User: The target is a bacterial polymerase nucleotidyl transferase domain-containing protein.

Target sequence: MMLTEKQKIDLAVILTKRLKISEEEIAEFCQRWNIVELALFGSVLRDDFNSDSDVDILVVYDTSSQLTLSKLLDMQEELEVKFGRAVDVVEKAMIKNPYRLANILKTHQVIYAKQ

Starting binder: NNDTPAQRRGKVVARRRLRALVKNRLPQYESRTDRIWYLVAAVFELARRYGLEPRAVFRILLEVLAEQ

In silico complex, binder last:
């Protein structure tokens, strides 16, 4: 009997090799930015991730934060310095296309959740 | 056009930001007027942030919109 296994890249490998960041650093970042949940999605979780790939990040904020465009850019740039590559931060509540939301949720990996 | 290295880097970043904003943030605005105001604000903020002429950033926005 043969079973087809879904290939996964270990989250610990992604954090250490692709993002070069610890779980503690992620938690500290999330606390500063009032993020209650932070997840990875997109190519950073797949085999086709390469030197030109962005890091796609899905966030949930603690409150209905009114993050200005300037503050959103500050947050993204801080992550870009840490990761050494382009970062796109997407707020989960702002995804209007239900097909896109469902696809992201099927393939995302949560890396930080506040209790 | 004879951009400095800093202007060239700024334009690359501004283009990437505009693609992301059009994809991820613009749809949250229901009215055309609100979308237009958001894009105008984005052009001026990106120009200020990366030391670019607003006209140059607006040209990049038009190119991004044409990709849709």
């Amino acid at each position: 009997m043969m079973l087809t296994e879904k290939q996964k890249i270990d989250l610990a490998v992604i954090l250490t090799k692709r993002l070069k960041i610890s779980e503690e650093e992620i938690a500290e970042f999330c606390q500063r930015w009032n993020i209650v949940e932070l997840a990875l999605f997109g190519s950073v979780l797949r085999d086709d991730f390469n030197s030109d790939s962005d890091v796609d990040i899905l966030v949930v904020y603690d409150t209905s934060s009114q993050l200005t465009l300037s503050k959103l850019l500050d947050m993204q740039e801080e992550l870009e310095v840490k990761f050494g590559r382009a970062v796109d931060v997407v707020e989960k509540a702002m995804i209007k296309n239900p097909y896109r939301l469902a696809n992201i949720l099927k393939t995302h990996q949560v890396i930080y959740a506040k209790q | 056009n004879n951009d400095t290295p800093a202007q060239r880097r700024g334009k690359v970043v501004a283009r990437r930001r505009l693609r992301a904003l059009v994809k991820n943030r613009l749809p949250q605005y229901e009215s055309r007027t609100d979308r237009i105001w958001y894009l105008v604000a984005a052009v001026f903020e990106l120009a200020r942030r990366y030391g670019l002429e607003p006209r140059a950033v607006f040209r990049i926005l038009l190119e991004v919109l044409a990709e849709q």

Expert: All structures and changes in binding here are computed predictions, unconfirmed by measurement.

User: The first step edits the binder with Arg25Phe + Pro27Gln. In its first helix, Arg25 rests against target Leu72 and Pro27 grazes target Lys96. What happens?

Expert: The pair is predicted to weaken binding, so the starting design remains the parent sequence. Gln27 hydrogen-bonds to target Asn97 and Arg100, but Phe25 only brushes target Met94, and neighboring binder residues lose their packing against target Leu69, Val90 and Met94. Those losses probably outweigh the new bonds.

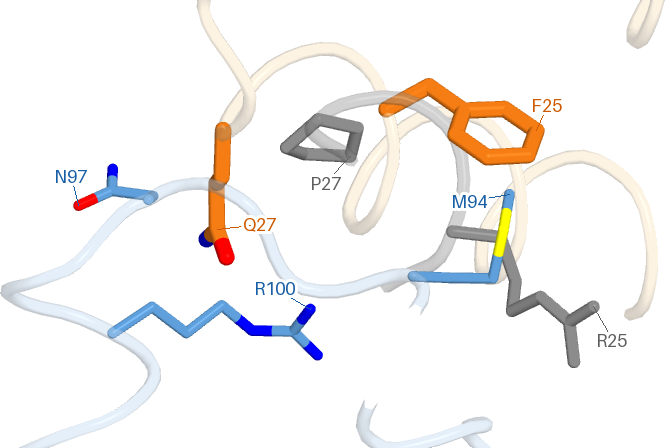
Arg25Phe + Pro27Gln near target Met94, Asn97 and Arg100, with the old binder overlaid on the new pose, old side chains gray, new ones orange and target residues blue. Dashes in these pictures mark polar contacts in a single prediction; the text counts only contacts that most of the models share.

User: What about Ala20Val + Arg48His? Ala20 just reaches target Asp88, while Arg48, in the second helix, has no lasting contact.

Expert: This underperforms in silico by a wide margin and is dropped. Val20 sits against target Asp88 and His48 stays free, so the contacts don't explain the loss. Valine's branched side chain may suit the helix less than alanine does.

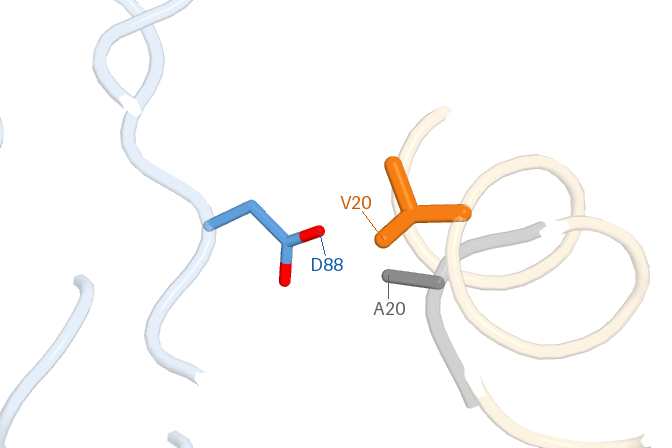
Ala20Val beside target Asp88.

User: Next is Arg17Lys + Arg49Leu. Both arginines lie against target Leu73. Arg17 forms salt bridges with target Glu77 and Glu80, while Arg49 pairs with target Asp74 and Glu77 and hydrogen-bonds to the backbone of target Ser70.

Expert: The variant is predicted to bind far worse and cannot be placed reliably on the target. Leucine removes a charge facing an acidic patch, and lysine lacks arginine's broad hydrogen-bonding group. Either could be responsible.

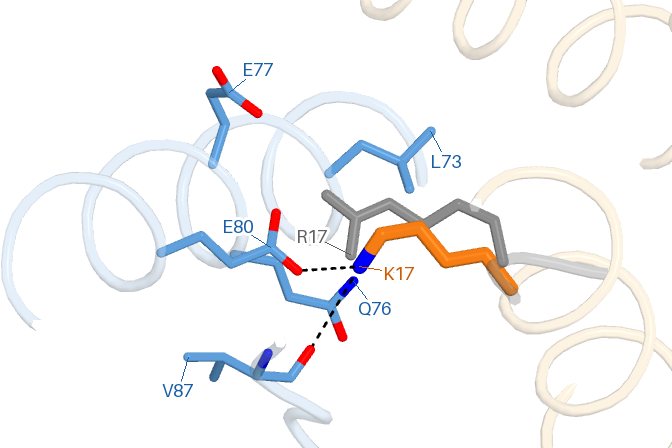
Arg17Lys near target Leu73, Glu77 and Glu80.

User: And Ala41Arg + Glu45Asp, in the second helix? Ala41 grazes target Leu69, and Glu45 lies against target Leu69 and Ser70.

Expert: These edits are predicted to weaken binding greatly. Arg41 finds no stable partner, and Asp45 keeps only a faint contact with Leu69, although binder Arg49 gains packing against target Asp74. Aspartate may be too short to replace glutamate here.

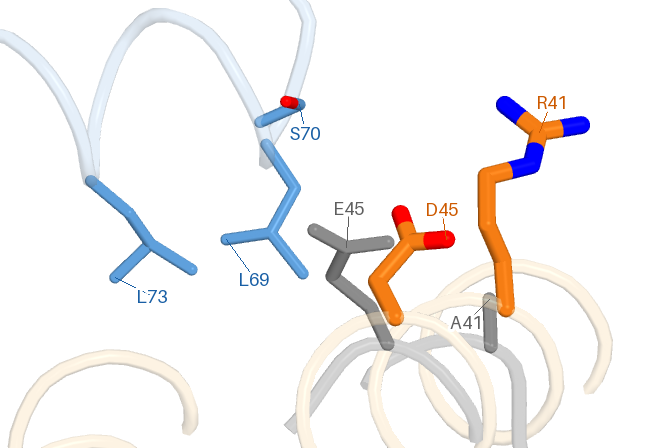
Ala41Arg + Glu45Asp with target Leu69, Ser70 and Leu73.

User: How does Arg17Val + Ala41Leu fare? It replaces the arginine paired with target Glu77 and Glu80, and the alanine skimming target Leu69.

Expert: It badly underperforms in silico, with no dependable bound arrangement. Valine cannot form salt bridges, which is a plausible cause, though the added bulk of Leu41 could contribute.

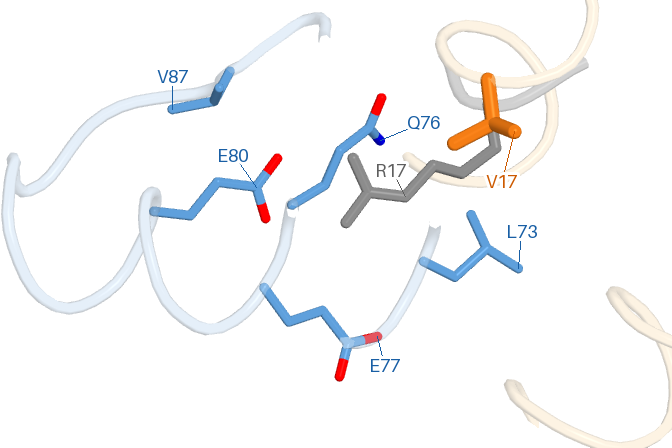
Arg17Val near target Leu73, Glu77 and Glu80.

User: What about Leu18Tyr + Ala20Tyr, in the first helix? Leu18 has no regular target partner, and Ala20 only grazes target Asp88.

Expert: The pair is predicted to strengthen binding and enters the parent sequence. Tyr20 nestles against target Leu72, Gln76, Asp88 and Val89 and hydrogen-bonds to the Val89 backbone. Binder Arg25 gains a salt bridge to target Glu91, while binder Asn24 loses its packing against target Val90. Tyr18 makes no lasting contact, so Tyr20 filling unused space is the likelier explanation, though the edits aren't tested separately.

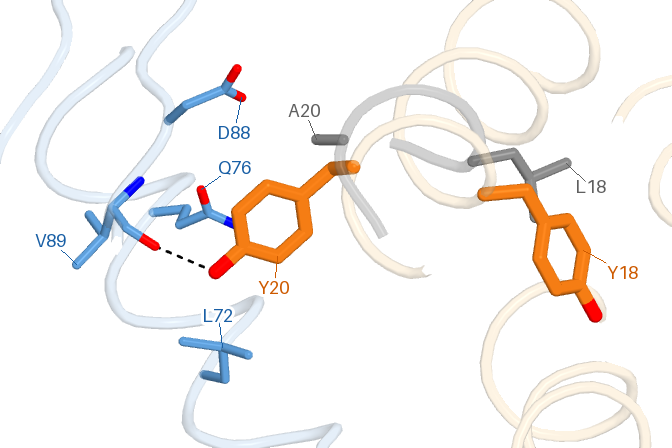
Leu18Tyr + Ala20Tyr with target Leu72, Gln76, Asp88 and Val89.

User: The next step is Gln28Leu + Glu30Lys. Gln28 leans on target Met94, and Glu30 sits in a loop without a target partner.

Expert: This is predicted to bind worse, so neither edit stays. Leu28 contacts target Met94 and Lys96, and Lys30 stays free, but binder Arg25 loses its hold on Met94. Leucine may be competing with it for that surface.

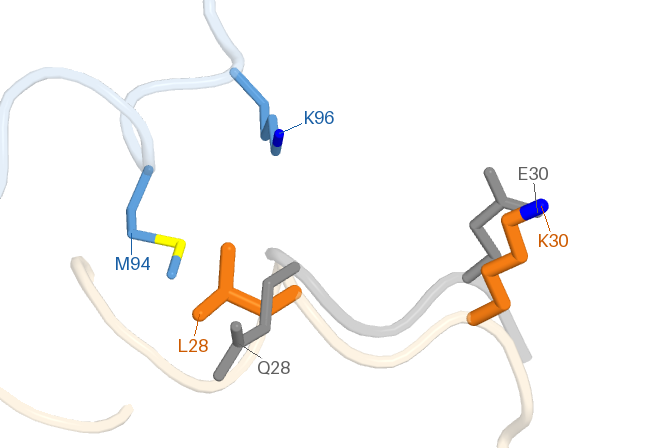
Gln28Leu + Glu30Lys with target Met94 and Lys96.

User: And Arg17Lys + Asn24Ile? Arg17 pairs with target Glu77 and Glu80, and Asn24 hydrogen-bonds to target Arg100.

Expert: The combination is predicted to weaken binding sharply, and the binder's placement becomes uncertain. A second loss involving Lys17 hints that positive charge alone is insufficient, but isoleucine also gives up the polar group of Asn24.

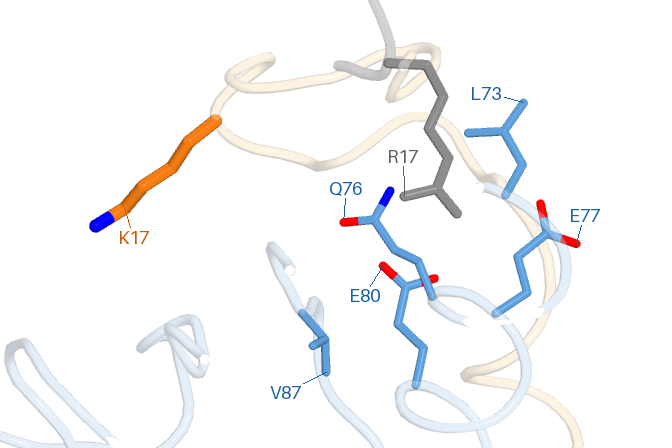
Arg17Lys overlaid on the parent's pose, near target Leu73, Glu77 and Glu80.

User: What does Asn24Lys + Arg25Leu do? Asn24 bonds to target Arg100, while Arg25 lies along target Leu72 and Met94 and pairs with target Glu91.

Expert: It underperforms heavily in silico, yielding no trustworthy complex. Lys24 would bring a positive charge toward Arg100, and Leu25 cannot keep the salt bridge, so both may spoil the charge match.

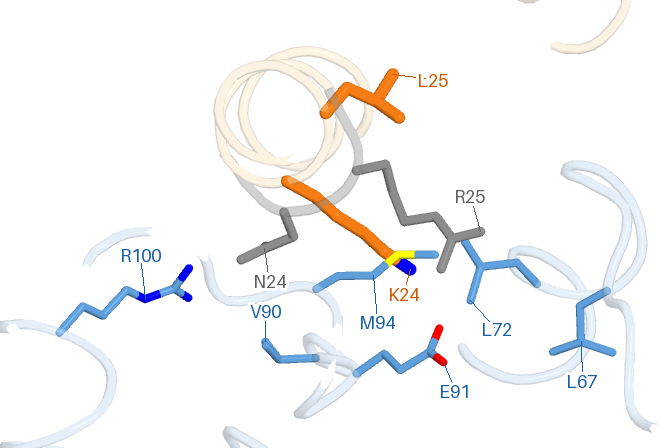
Asn24Lys + Arg25Leu overlaid on the parent's pose, near target Leu72, Glu91, Met94 and Arg100.

User: Next is Arg17Phe + Tyr20Phe. Arg17 touches target Leu73, Glu77 and Glu80, and Tyr20 fits among target Leu72, Gln76, Asp88 and Val89.

Expert: The variant is predicted to bind much worse, and its position is unresolved. It lacks both the charge for Arg17's salt bridges and the hydroxyl that presumably bonds Tyr20 to the target backbone. Their separate costs are unknown.

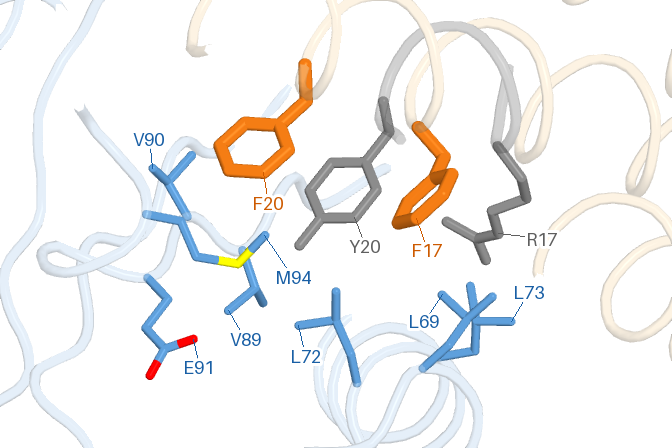
Arg17Phe + Tyr20Phe with target Leu72, Leu73 and Val89.

User: How about Gln7Glu + Trp37Arg? One sits in each helix, and neither consistently touches the target.

Expert: This outperforms the parent sequence in silico, and both edits are carried forward. Neither new residue engages the target, so contacts don't explain the gain. An effect on the binder's own fold or surface is possible.

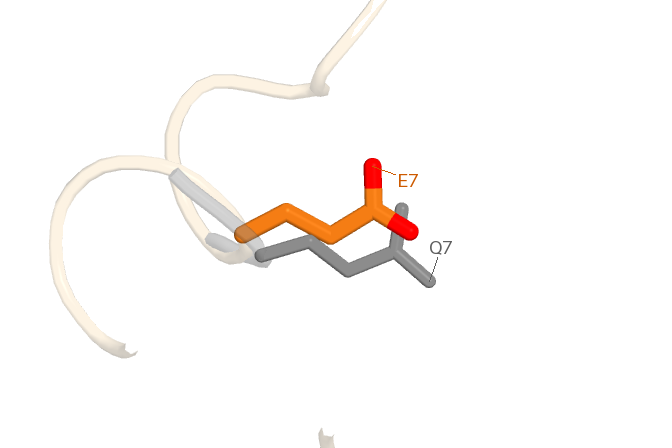
Gln7Glu, with no target residue close enough to be drawn.

User: And Lys23Tyr + Pro27Leu? Lys23 lies against target Arg100 despite their like charges, and Pro27 now rests on target Lys96.

Expert: These edits are predicted to weaken binding substantially and are dropped. Tyr23 hardly reaches Arg100, Leu27 has no stable contact, and binder Arg16 loses a salt bridge to target Asp54. The lost contacts seem to outweigh any relief from charge repulsion.

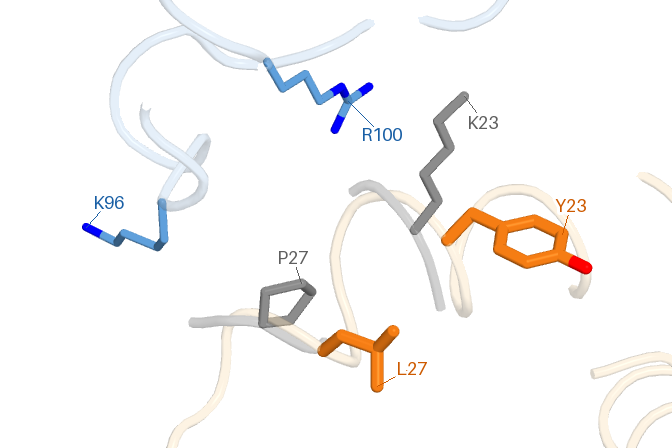
Lys23Tyr + Pro27Leu near target Lys96 and Arg100.

User: What about Tyr20Thr + Arg49Lys? Tyr20 fills the site around target Val89, and Arg49 engages target Ser70, Leu73, Asp74 and Glu77.

Expert: The design is predicted to bind far worse, with no reliable docking arrangement. Threonine is probably too small to replace the ring, and lysine may be unable to serve all of arginine's partners at once.

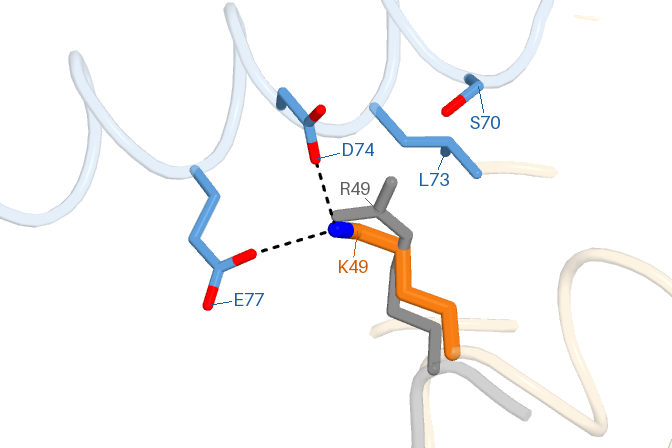
Arg49Lys with target Ser70, Leu73, Asp74 and Glu77.

User: The next step is Leu26Ala + Gln28Ala, toward the end of the first helix. Leu26 has no lasting target contact, and Gln28 leans on target Met94.

Expert: This is predicted to bind better and becomes the parent sequence. Ala28 still meets Met94, Ala26 stays free, and binder Pro27 loses its packing against target Lys96. No added contact accounts for the gain, though alanine's preference for helices might help.

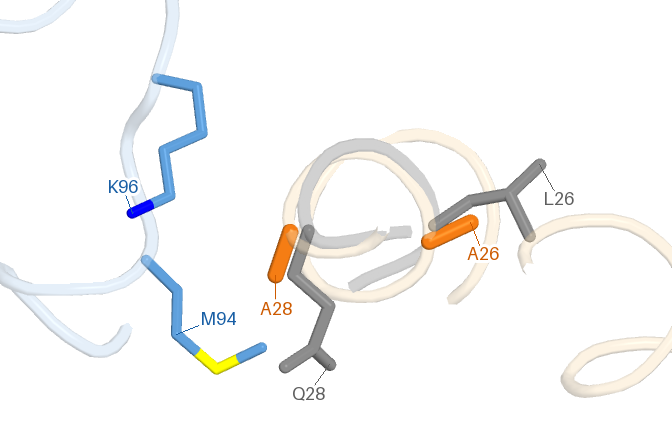
Leu26Ala + Gln28Ala near target Met94 and Lys96.

User: How does Ala28Thr + Glu45Arg fare? Ala28 touches target Met94, while Glu45 rests against target Leu69 and Ser70 and hydrogen-bonds to the serine.

Expert: It underperforms severely in silico, leaving the complex uncertain, and is not kept. Arg45 would reverse a charge beside binder Arg49, possibly disturbing the bonds around target Ser70. Threonine is also less favorable in a helix.

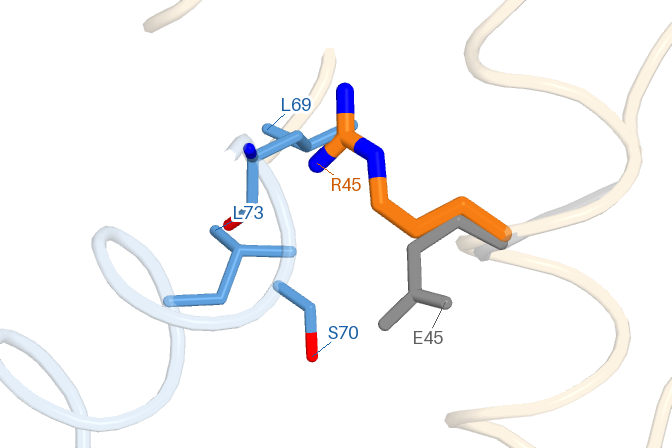
Glu45Arg overlaid on the parent's pose, near target Leu69, Ser70 and Leu73.

User: And Arg25His + Tyr38His? Arg25 contacts target Leu72, Glu91 and Met94, and Tyr38, in the second helix, skims target Leu69.

Expert: The pair is predicted to weaken binding greatly. The binder shifts, with both histidines grazing target Met94 and His25 also brushing target Lys96. Binder Tyr29 picks up target Asn97 and Pro98, but binder Tyr20 leaves target Leu72 and Gln76, and binder Arg16 leaves target Ala86. Arg25's reach and charge may help hold the helix in place.

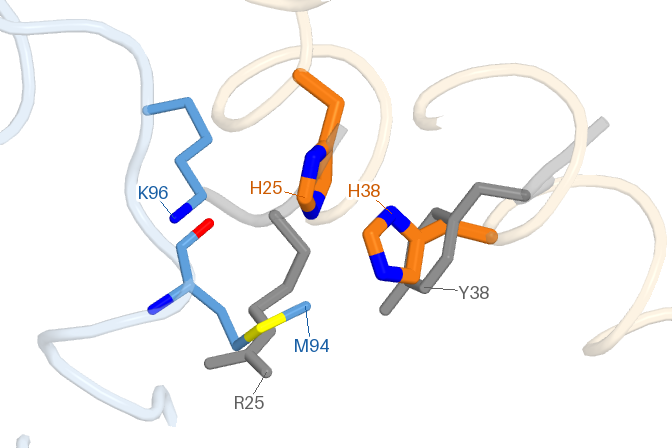
Arg25His + Tyr38His near target Met94 and Lys96, with the old binder overlaid on the new pose.

User: What does Leu21Lys + Arg49Val do? Leu21 sits against target Leu69, and Arg49 bonds to target Ser70, Asp74 and Glu77.

Expert: The variant is predicted to bind much worse and has no well-defined placement. Lysine puts a charge at a hydrophobic contact, while valine removes one from an acidic patch. Both are plausible mismatches.

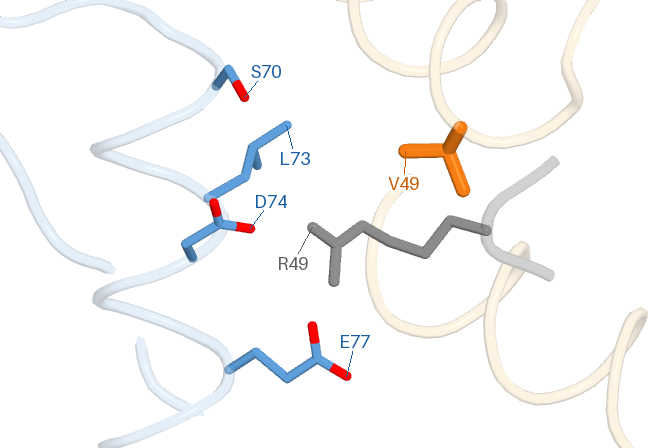
Arg49Val with target Ser70, Leu73, Asp74 and Glu77.

User: Next is Lys23Gln + Arg49His. Lys23 lies beside target Arg100, and Arg49 makes salt bridges to target Asp74 and Glu77.

Expert: In silico, this underperforms by a large margin, and its contacts can't be assigned with confidence. Histidine is shorter than arginine and mostly neutral, so it probably cannot keep those bridges. Gln23 may also contribute.

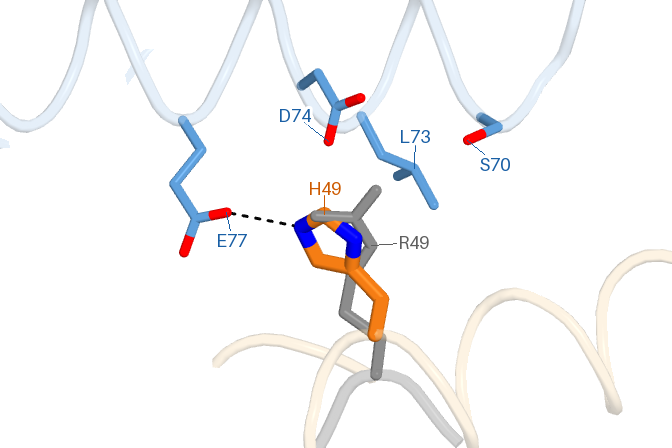
Arg49His with target Ser70, Leu73, Asp74 and Glu77.

User: What about Arg17His + Ala42Leu? Arg17 touches target Leu73 and pairs with target Glu77 and Glu80, while Ala42, in the second helix, grazes target Leu69.

Expert: These edits are predicted to weaken binding sharply. His17 keeps Leu73 but lacks the salt bridges, and Leu42 presses against Leu69. The binder shifts, and its Tyr20 loses target Leu72, Gln76 and Asp88. Either the missing charge or the extra bulk could drive that movement.

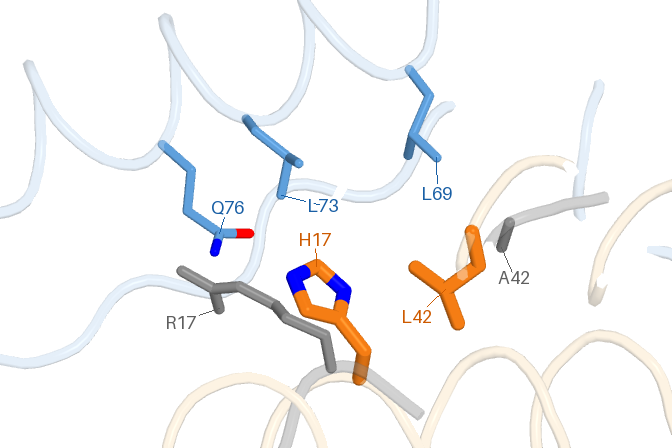
Arg17His + Ala42Leu near target Leu69, Leu73 and Gln76, with the old binder overlaid on the new pose.

User: Which design comes out best, and what does this target want from a binder?

Expert: The best carries Leu18Tyr + Ala20Tyr, Gln7Glu + Trp37Arg and Leu26Ala + Gln28Ala. It is predicted to bind far better than the start, with a confidently modelled interface.

Final binder: NNDTPAERRGKVVARRRYRYLVKNRAPAYESRTDRIRYLVAAVFELARRYGLEPRAVFRILLEVLAEQ

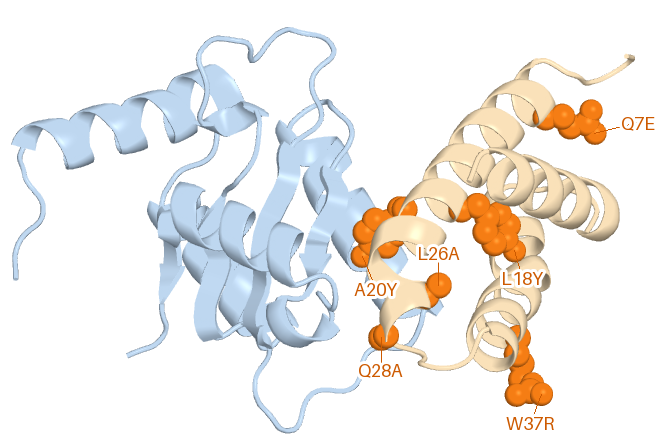
The final complex, with the target pale blue, the binder pale orange and side chains that differ from the start as orange spheres.

The predictions favor arginines at binder positions 17 and 49, lying across target Leu73 to reach the acidic patch of Asp74, Glu77 and Glu80, supported by binder Arg16 and Tyr50. They favor tyrosine at position 20, whose ring and hydroxyl suit the site around target Leu72 and Val89, and arginine at 25, which combines packing with a salt bridge to target Glu91.

Around these, the favored binder keeps hydrophobic Leu21 against target Leu69, Glu45 bonded to target Ser70, Lys23 and polar Asn24 beside target Arg100, and small Ala28 against target Met94.

The predictions disfavor replacing Arg17 or Arg49, even with lysine, exchanging Arg25 for a neutral residue, trimming Tyr20, and shortening Glu45 or reversing its charge. Because every step pairs two edits, these preferences are inferences, best supported at positions 17, 25 and 49, where several different replacements all accompany losses.